User: The target is curli production assembly/transport component CsgG, from unclassified Elusimicrobiota.

Target sequence: MRINKLSLLFALAFAVFFSSCATQTLVLKQGYDFSKVKRVAVLPFSGDIYSNSGQMVSEIFMKHLLGAGYNVVERNELDAIMKEYNLSKSGLMNPEQIKQLKLSGVDALVAGSITKDTPEMNLFENGYPRFVAAQAGITCRMIDVETGELLWAGSDTYDGMTQQTAFDYLAESIVRQLVRDIRNAKKIE

Starting binder: DPEDTARFVRRQQARLIEAFLEFLRENNPSEENLRIYLADFAALLARNLRKGRREIREALEEAARR

The two are predicted to dock like this:
Amino acid sequence: MRINKLSLLFALAFAVFFSSCATQTLVLKQGYDFSKVKRVAVLPFSGDIYSNSGQMVSEIFMKHLLGAGYNVVERNELDAIMKEYNLSKSGLMNPEQIKQLKLSGVDALVAGSITKDTPEMNLFENGYPRFVAAQAGITCRMIDVETGELLWAGSDTYDGMTQQTAFDYLAESIVRQLVRDIRNAKKIE
Amino acid sequence: DPEDTARFVRRQQARLIEAFLEFLRENNPSEENLRIYLADFAALLARNLRKGRREIREALEEAARR
């Protein structure tokens, strides 16, 4: 009976490990040749609740995309294109902005929204100090600049000790999933 | 790669723990307040552990579909 109790504990732990949560990646365009995507531009993320959050998230994504081997459009270059051709408040690009990105050799856009953005707090509740973790959530998408097609979409949430480290984890996790999804799609094709 | 995902998850969990230890050093709480902070962090760590297991599980499932 000793082995049966251990087997039950192992089976329970094994079942927990195999419980799936499929919220990381929403879409990968089937049959698309992702090897063509080399130079990317990252737009400021929409849904800013606090100043700089959308730009901060975009810069963290730029860092992780660069680390993954992409050629990432520098912020000053992107800002020049966006200023000259007016950035929409909704973060949507007009046809002139798309044209300039194509002429600059940009293969894809990375854009998205902040769905959670609660900074960490050290507050008092009923006379006792409490620590409340930072909460971060994003959705993001990759769009082919030439065709306007949605290539990939993903979303994630994370709670961390600070706002910035939570978004850093999210961006790294999402970029790692993107790279993994692309590699797996190539092996099937 | 499941192993690469596991290393990523473990690194982030270590960073979370290190950040909490630094928070404790900076705040130097009393014994009573330390217990409260530990409970708050335990809840955060539990959420992080569940997320890490899900990410590893997803990587294993993707590898199995190969």

Advisor: Every structure and effect on binding described here comes from computational prediction, not measurement.

User: What happens with L44S, R47V and K51Y together in the binder's second helix?

Advisor: This mutant is a far poorer predicted binder, with no reliable placement on the target. Originally, binder L44 lies against target A133, D159, G160 and M161, and binder R47 forms a salt bridge with D159. Binder K51 pairs with target D156, hydrogen bonds to the T157 backbone and rests on Y158 and Y169. Losing a hydrophobic side chain along with these positive charges probably undoes the helix's grip, though no single edit can be blamed. The starting binder remains the working design.

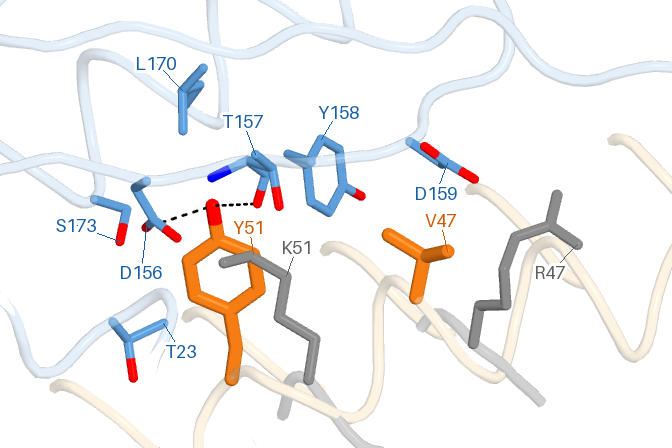
K51Y and R47V near target D156, Y158 and D159, with old side chains gray, new ones orange and target residues blue. Each close-up shows one of several predicted models, with close polar atoms joined by dashes; the discussion ignores those that don't recur across predictions.

User: What about F8L, in the first helix?

Advisor: Predicted affinity decreases, so F8 stays. Its ring covers target Y169, E172, S173 and R176, whereas leucine reaches only E172 and R176. Binder D4 also loses its salt bridge and backbone hydrogen bond with target R176. This stretch of target helix seems to want a broad ring, with hydrophobicity alone falling short.

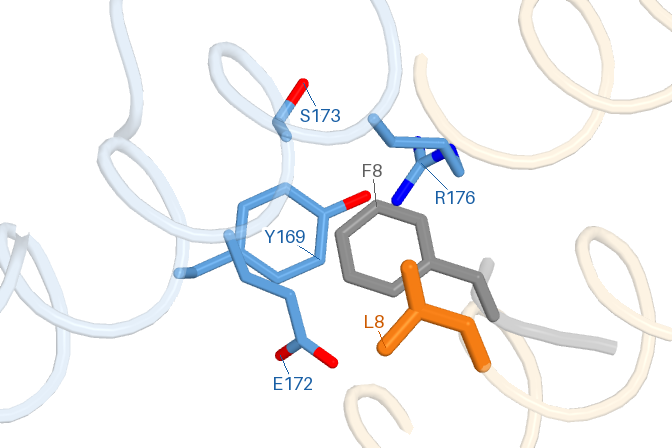
F8L beside target Y169, E172, S173 and R176.

User: And R11F, F41K and E58A?

Advisor: They are predicted to be very damaging, leaving no trustworthy model of the complex, and are dropped. Binder R11 had a salt bridge with target E172, F41 lay against target M161, and E58 only grazed the target. Breaking an ion pair and putting a charge beside methionine are both plausible causes.

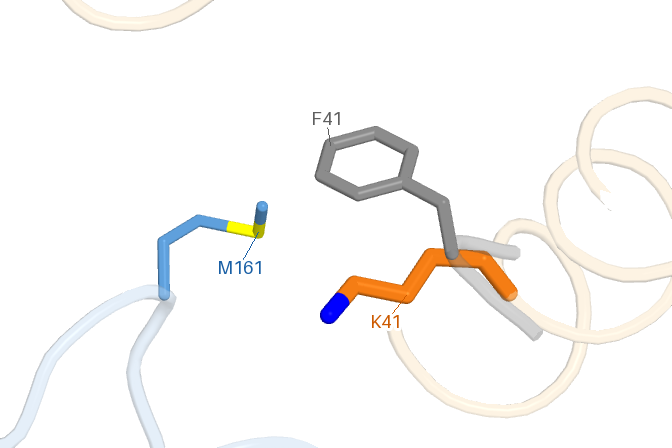
F41K near target M161, with the mutant laid onto the earlier design's pose.

User: How does T5E fare?

Advisor: It is predicted to weaken binding and is not kept. Binder T5 only brushes target R176 and R180, while glutamate forms a salt bridge with R180. However, the binder moves, giving up its hydrogen bonds from N27 to target N122 and from N48 to Y158, along with the contact between L44 and M161. The new ion pair and other new contacts apparently fail to repay those losses.

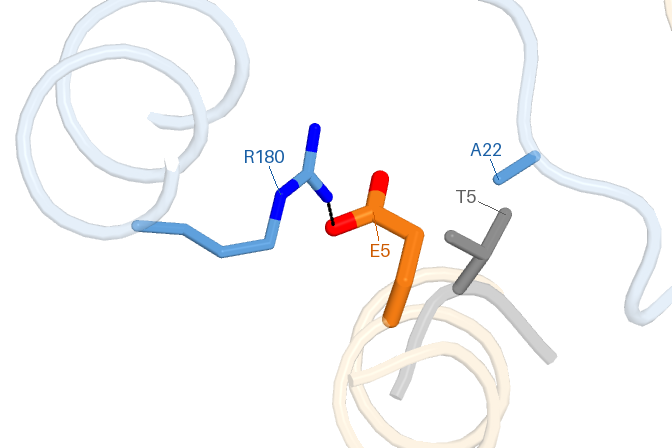
T5E with target A22 and R180, the old binder laid onto the new pose.

User: What does K51R do?

Advisor: It is predicted to be tolerated, with no clear gain, so the working design keeps K51. Arginine preserves lysine's contacts with target D156, T157, Y158 and Y169 and adds a hydrogen bond to S173. Either long, positive side chain appears to serve here.

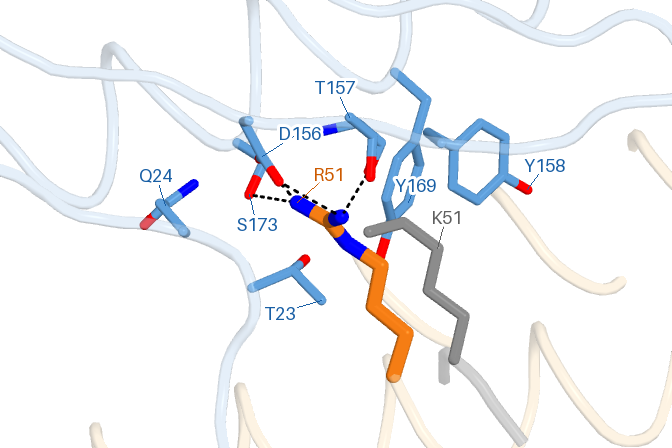
K51R among target D156, T157, Y158, Y169 and S173.

User: And K51R combined with D40L and R57N?

Advisor: That is a poorer predicted binder, and it is set aside. Binder R51 retains the lysine's contacts, and position 57 merely loses a faint touch on target S19. Leucine at 40 still meets target F131, but lacks aspartate's salt bridge to R130 and hydrogen bond to the F131 backbone, and the binder repositions. Since K51R alone is neutral, D40L is the likeliest cause, though it is not isolated.

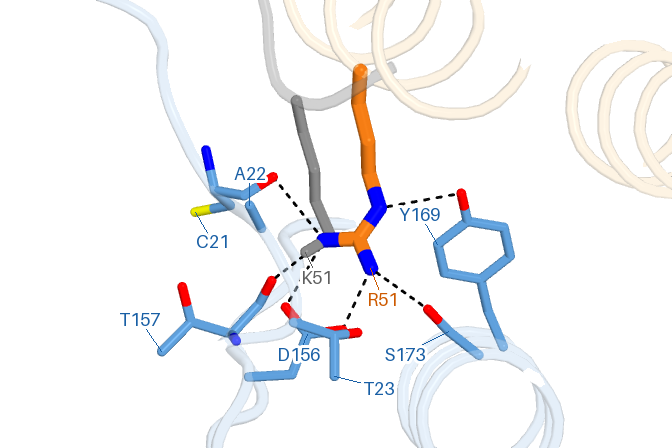
K51R near target D156, T157, Y169 and S173.

User: What about Q12R, in the first helix?

Advisor: Predicted affinity increases, and this mutant becomes the working design. Binder Q12 touches target Y169, while arginine reaches both Y169 and Y158. Binder R15 also settles against Y169, although K51 and E55 lose their contacts with it. Arginine's length and flat, charged tip probably suit these aromatic rings.

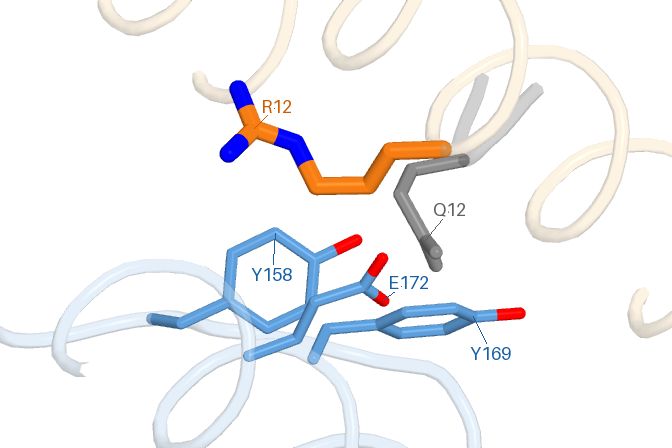
Q12R beside target Y158, Y169 and E172.

User: What happens with E62H, late in the second helix?

Advisor: Predicted binding is essentially unchanged, and E62 stays. The glutamate pairs with target R180 but also sits near the negative D181, while histidine makes no lasting contact. Perhaps attraction and repulsion roughly cancel, leaving little to lose.

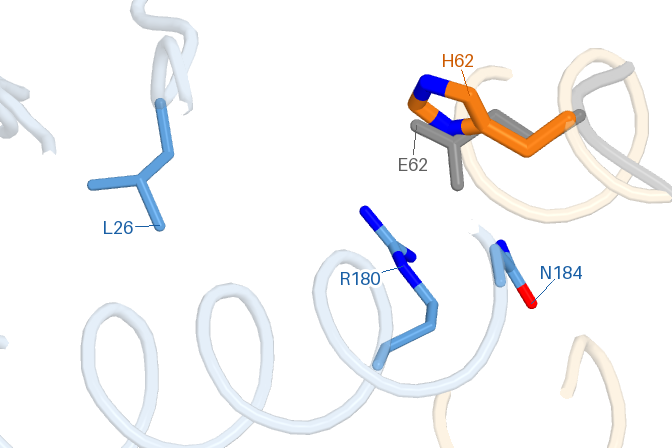
E62H near target R180 and N184.

User: How about F8R, Y37F and D40N?

Advisor: Together they are predicted to weaken binding greatly, and the binder has no dependable placement, so none is kept. Binder F8 had covered target E172, S173 and R176, Y37 lay on P129 and F131, and D40 engaged R130 and the F131 backbone. The edits remove a ring, a hydroxyl and a negative charge, possibly loosening both helices at once.

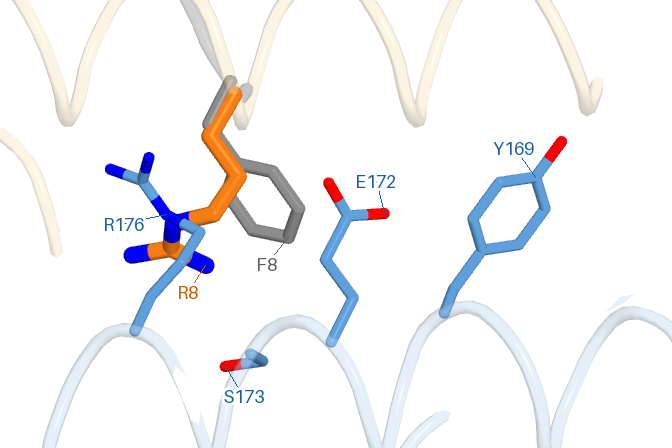
F8R near target Y169, E172, S173 and R176, with the mutant laid onto the earlier design's pose.

User: And F8R with R15E and K51R?

Advisor: Predicted affinity decreases, and the working design stands. Binder R8 still meets target E172 and R176, but loses S173 and brings its positive charge close to that of R176. E15 gives up the contact that R15 had with target Y169. R51 keeps its D156 salt bridge as the binder shifts. The repulsion and the missing ring at position 8 are reasonable suspects, but R15E may contribute.

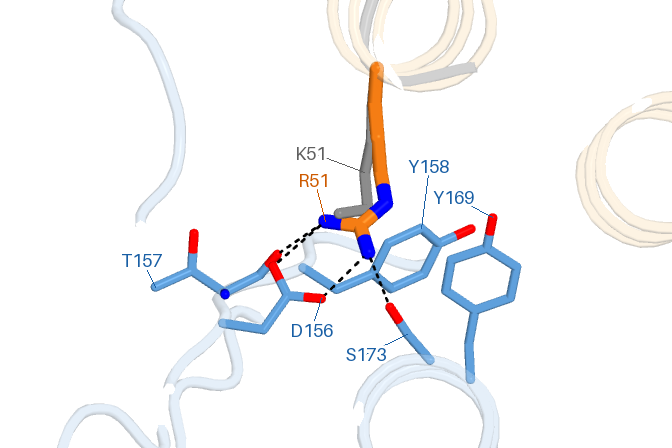
K51R among target D156, T157, Y158, Y169 and S173, the old binder laid onto the new pose.

User: What do F8N, R11K and E32M do?

Advisor: They make a much poorer predicted binder and are discarded. Binder N8 hydrogen bonds to target E172 and touches R176, but no longer covers S173. K11 fails to hold the salt bridge that R11 made with E172, and M32 loses only a marginal contact with target Y128. The damage probably centers on the first helix, where the shorter lysine seems unable to stand in for arginine.

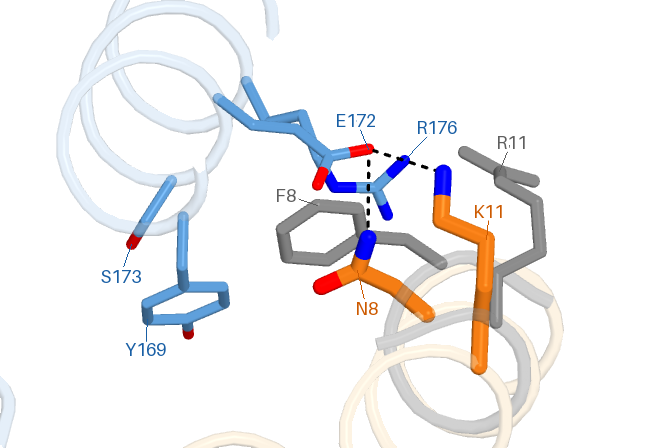
F8N and R11K beside target Y169, E172, S173 and R176.

User: What about D4E, L16P and Y37L?

Advisor: This combination is predicted to be severely damaging, so it is not adopted. Binder E4 barely reaches target R176, which D4 held by a salt bridge and a backbone hydrogen bond. P16 loses leucine's contact with target G160, and L37 keeps P129 but trades F131 for R130. Binder F23 also comes away from target N122, F131 and M161. Proline may distort the first helix, though its effect cannot be separated from the others.

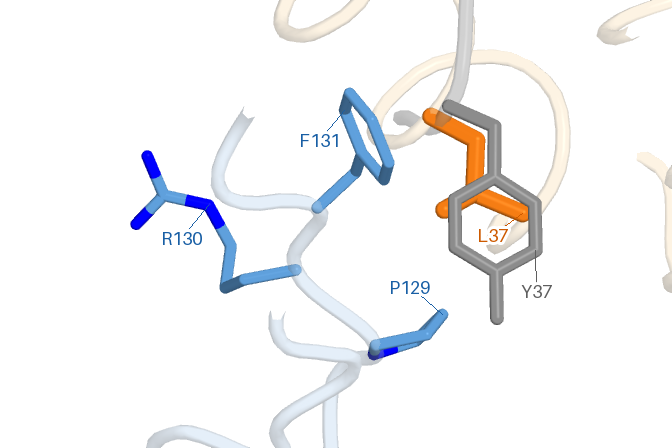
Y37L beside target P129, R130 and F131.

User: How do R15Q, I36H and R47K fare?

Advisor: They are predicted to be advantageous, and all three join Q12R in the working design. Binder Q15 lets go of target Y169, and H36 lies against Y128 and P129 just as isoleucine did. K47 retains the salt bridge with target D159 and also rests against that residue. A snugger lysine, or a histidine ring beside the tyrosine, might help, but these modest changes do not clearly explain the gain or single out an edit.

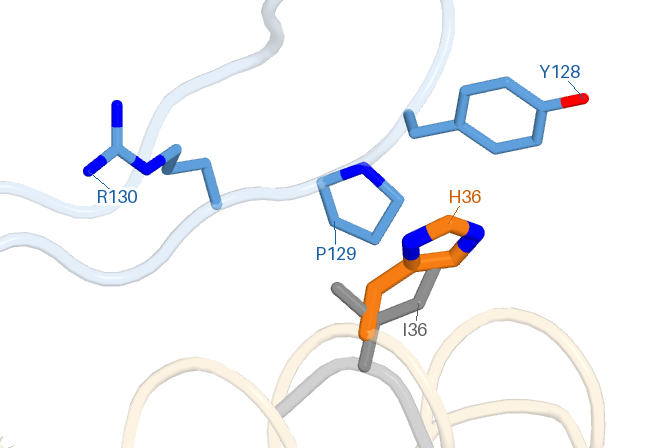
I36H beside target Y128, P129 and R130.

User: What does N48L do?

Advisor: It makes no appreciable difference to predicted affinity, so N48 stays. Leucine still lies against target Y158 but cannot make asparagine's hydrogen bond to it. Binder E55 picks up a hydrogen bond to Y158, which may compensate. The bond from position 48 looks dispensable.

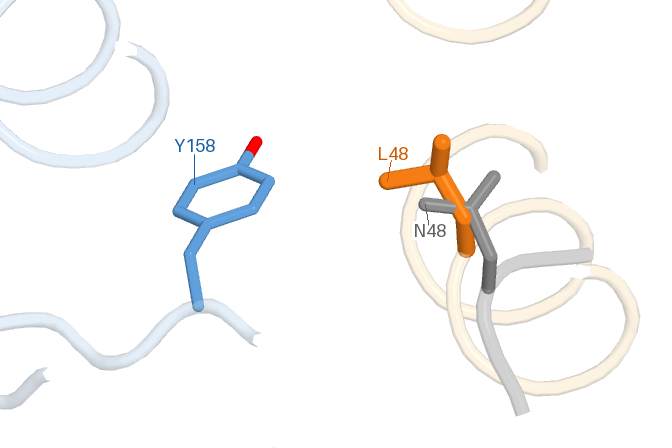
N48L against target Y158.

User: And D1Y, T5Q and Y37N?

Advisor: That mutant is predicted to bind more weakly and is not carried forward. Binder position 1 hardly meets the target either way, and Q5 gains a hydrogen bond to target R180. N37 bonds to the backbone of target P129 and F131, but loses tyrosine's hydrogen bond and packing with N122. Binder F23 and N27 also lose N122, and F23 leaves M161. The smaller residue at 37 may unsettle this cluster, although the other edits could share the cost.

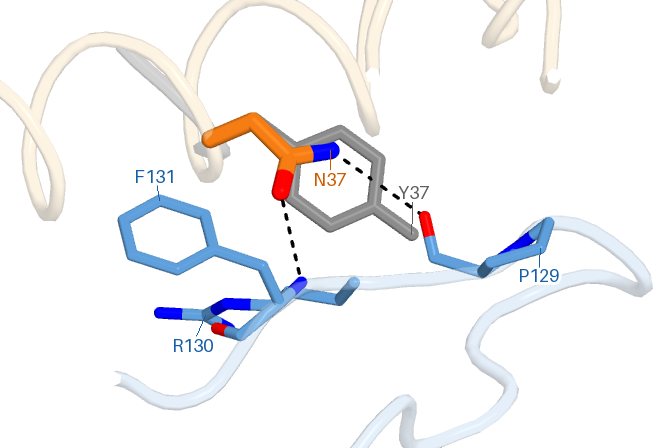
Y37N near target P129, R130 and F131, the old binder laid onto the new pose.

User: What about F20K, in the first helix?

Advisor: Predicted affinity falls, so F20 is retained. Lysine still touches target M161, but binder L16 loses its contact with G160. A flexible, charged side chain is probably a poorer partner for methionine than a hydrophobic ring is.

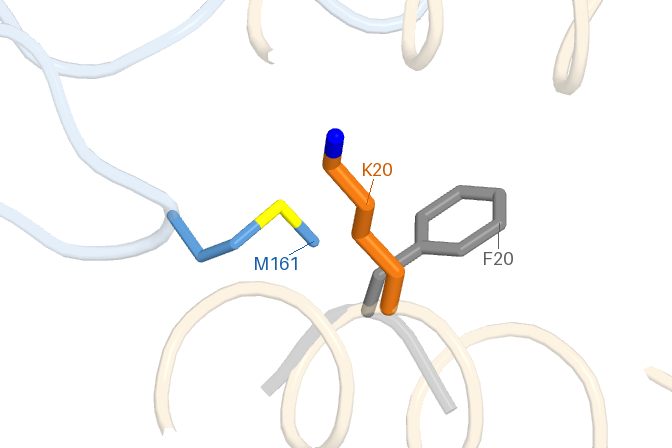
F20K against target M161.

User: Which design is best overall, and what does this target want?

Advisor: The best predicted binder carries Q12R, R15Q, I36H and R47K, and its interface is modelled with confidence.

Final binder: DPEDTARFVRRRQAQLIEAFLEFLRENNPSEENLRHYLADFAALLAKNLRKGRREIREALEEAARR

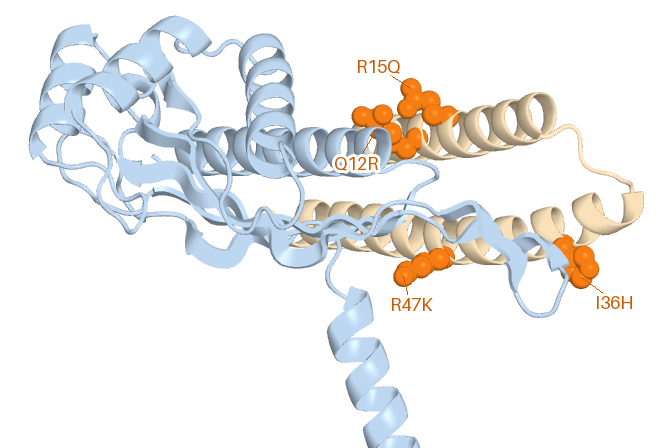
The whole final complex, with the target pale blue, the binder pale orange and side chains that differ from the start as orange spheres.

The predictions favor a hydrophobic center around target M161, built from binder A19, F20, F23, F41 and L44. Against the target helix, they favor an aromatic ring at binder position 8 and arginine at 12, which in the final model lies on Y169 and pairs with D168 and E172. Single edits support the choices at 8, 12 and 20.

Combined edits give less direct support to the rest. On the binder, they point to D4 for target R176, R11 for E172, Y37 for N122, P129 and F131, and D40 for R130 and the F131 backbone. Long, positive side chains at binder 47 and 51 suit target D159 and D156, with lysine or arginine serving at 51. Binder positions 48 and 62 each tolerate the substitution tried.

The predictions argue against charges beside target M161, shrinking binder F8 or Y37, removing the charge of D40 and placing proline in the first helix. They also disfavor a peripheral salt bridge, such as the one from T5E, when it comes at the cost of established contacts.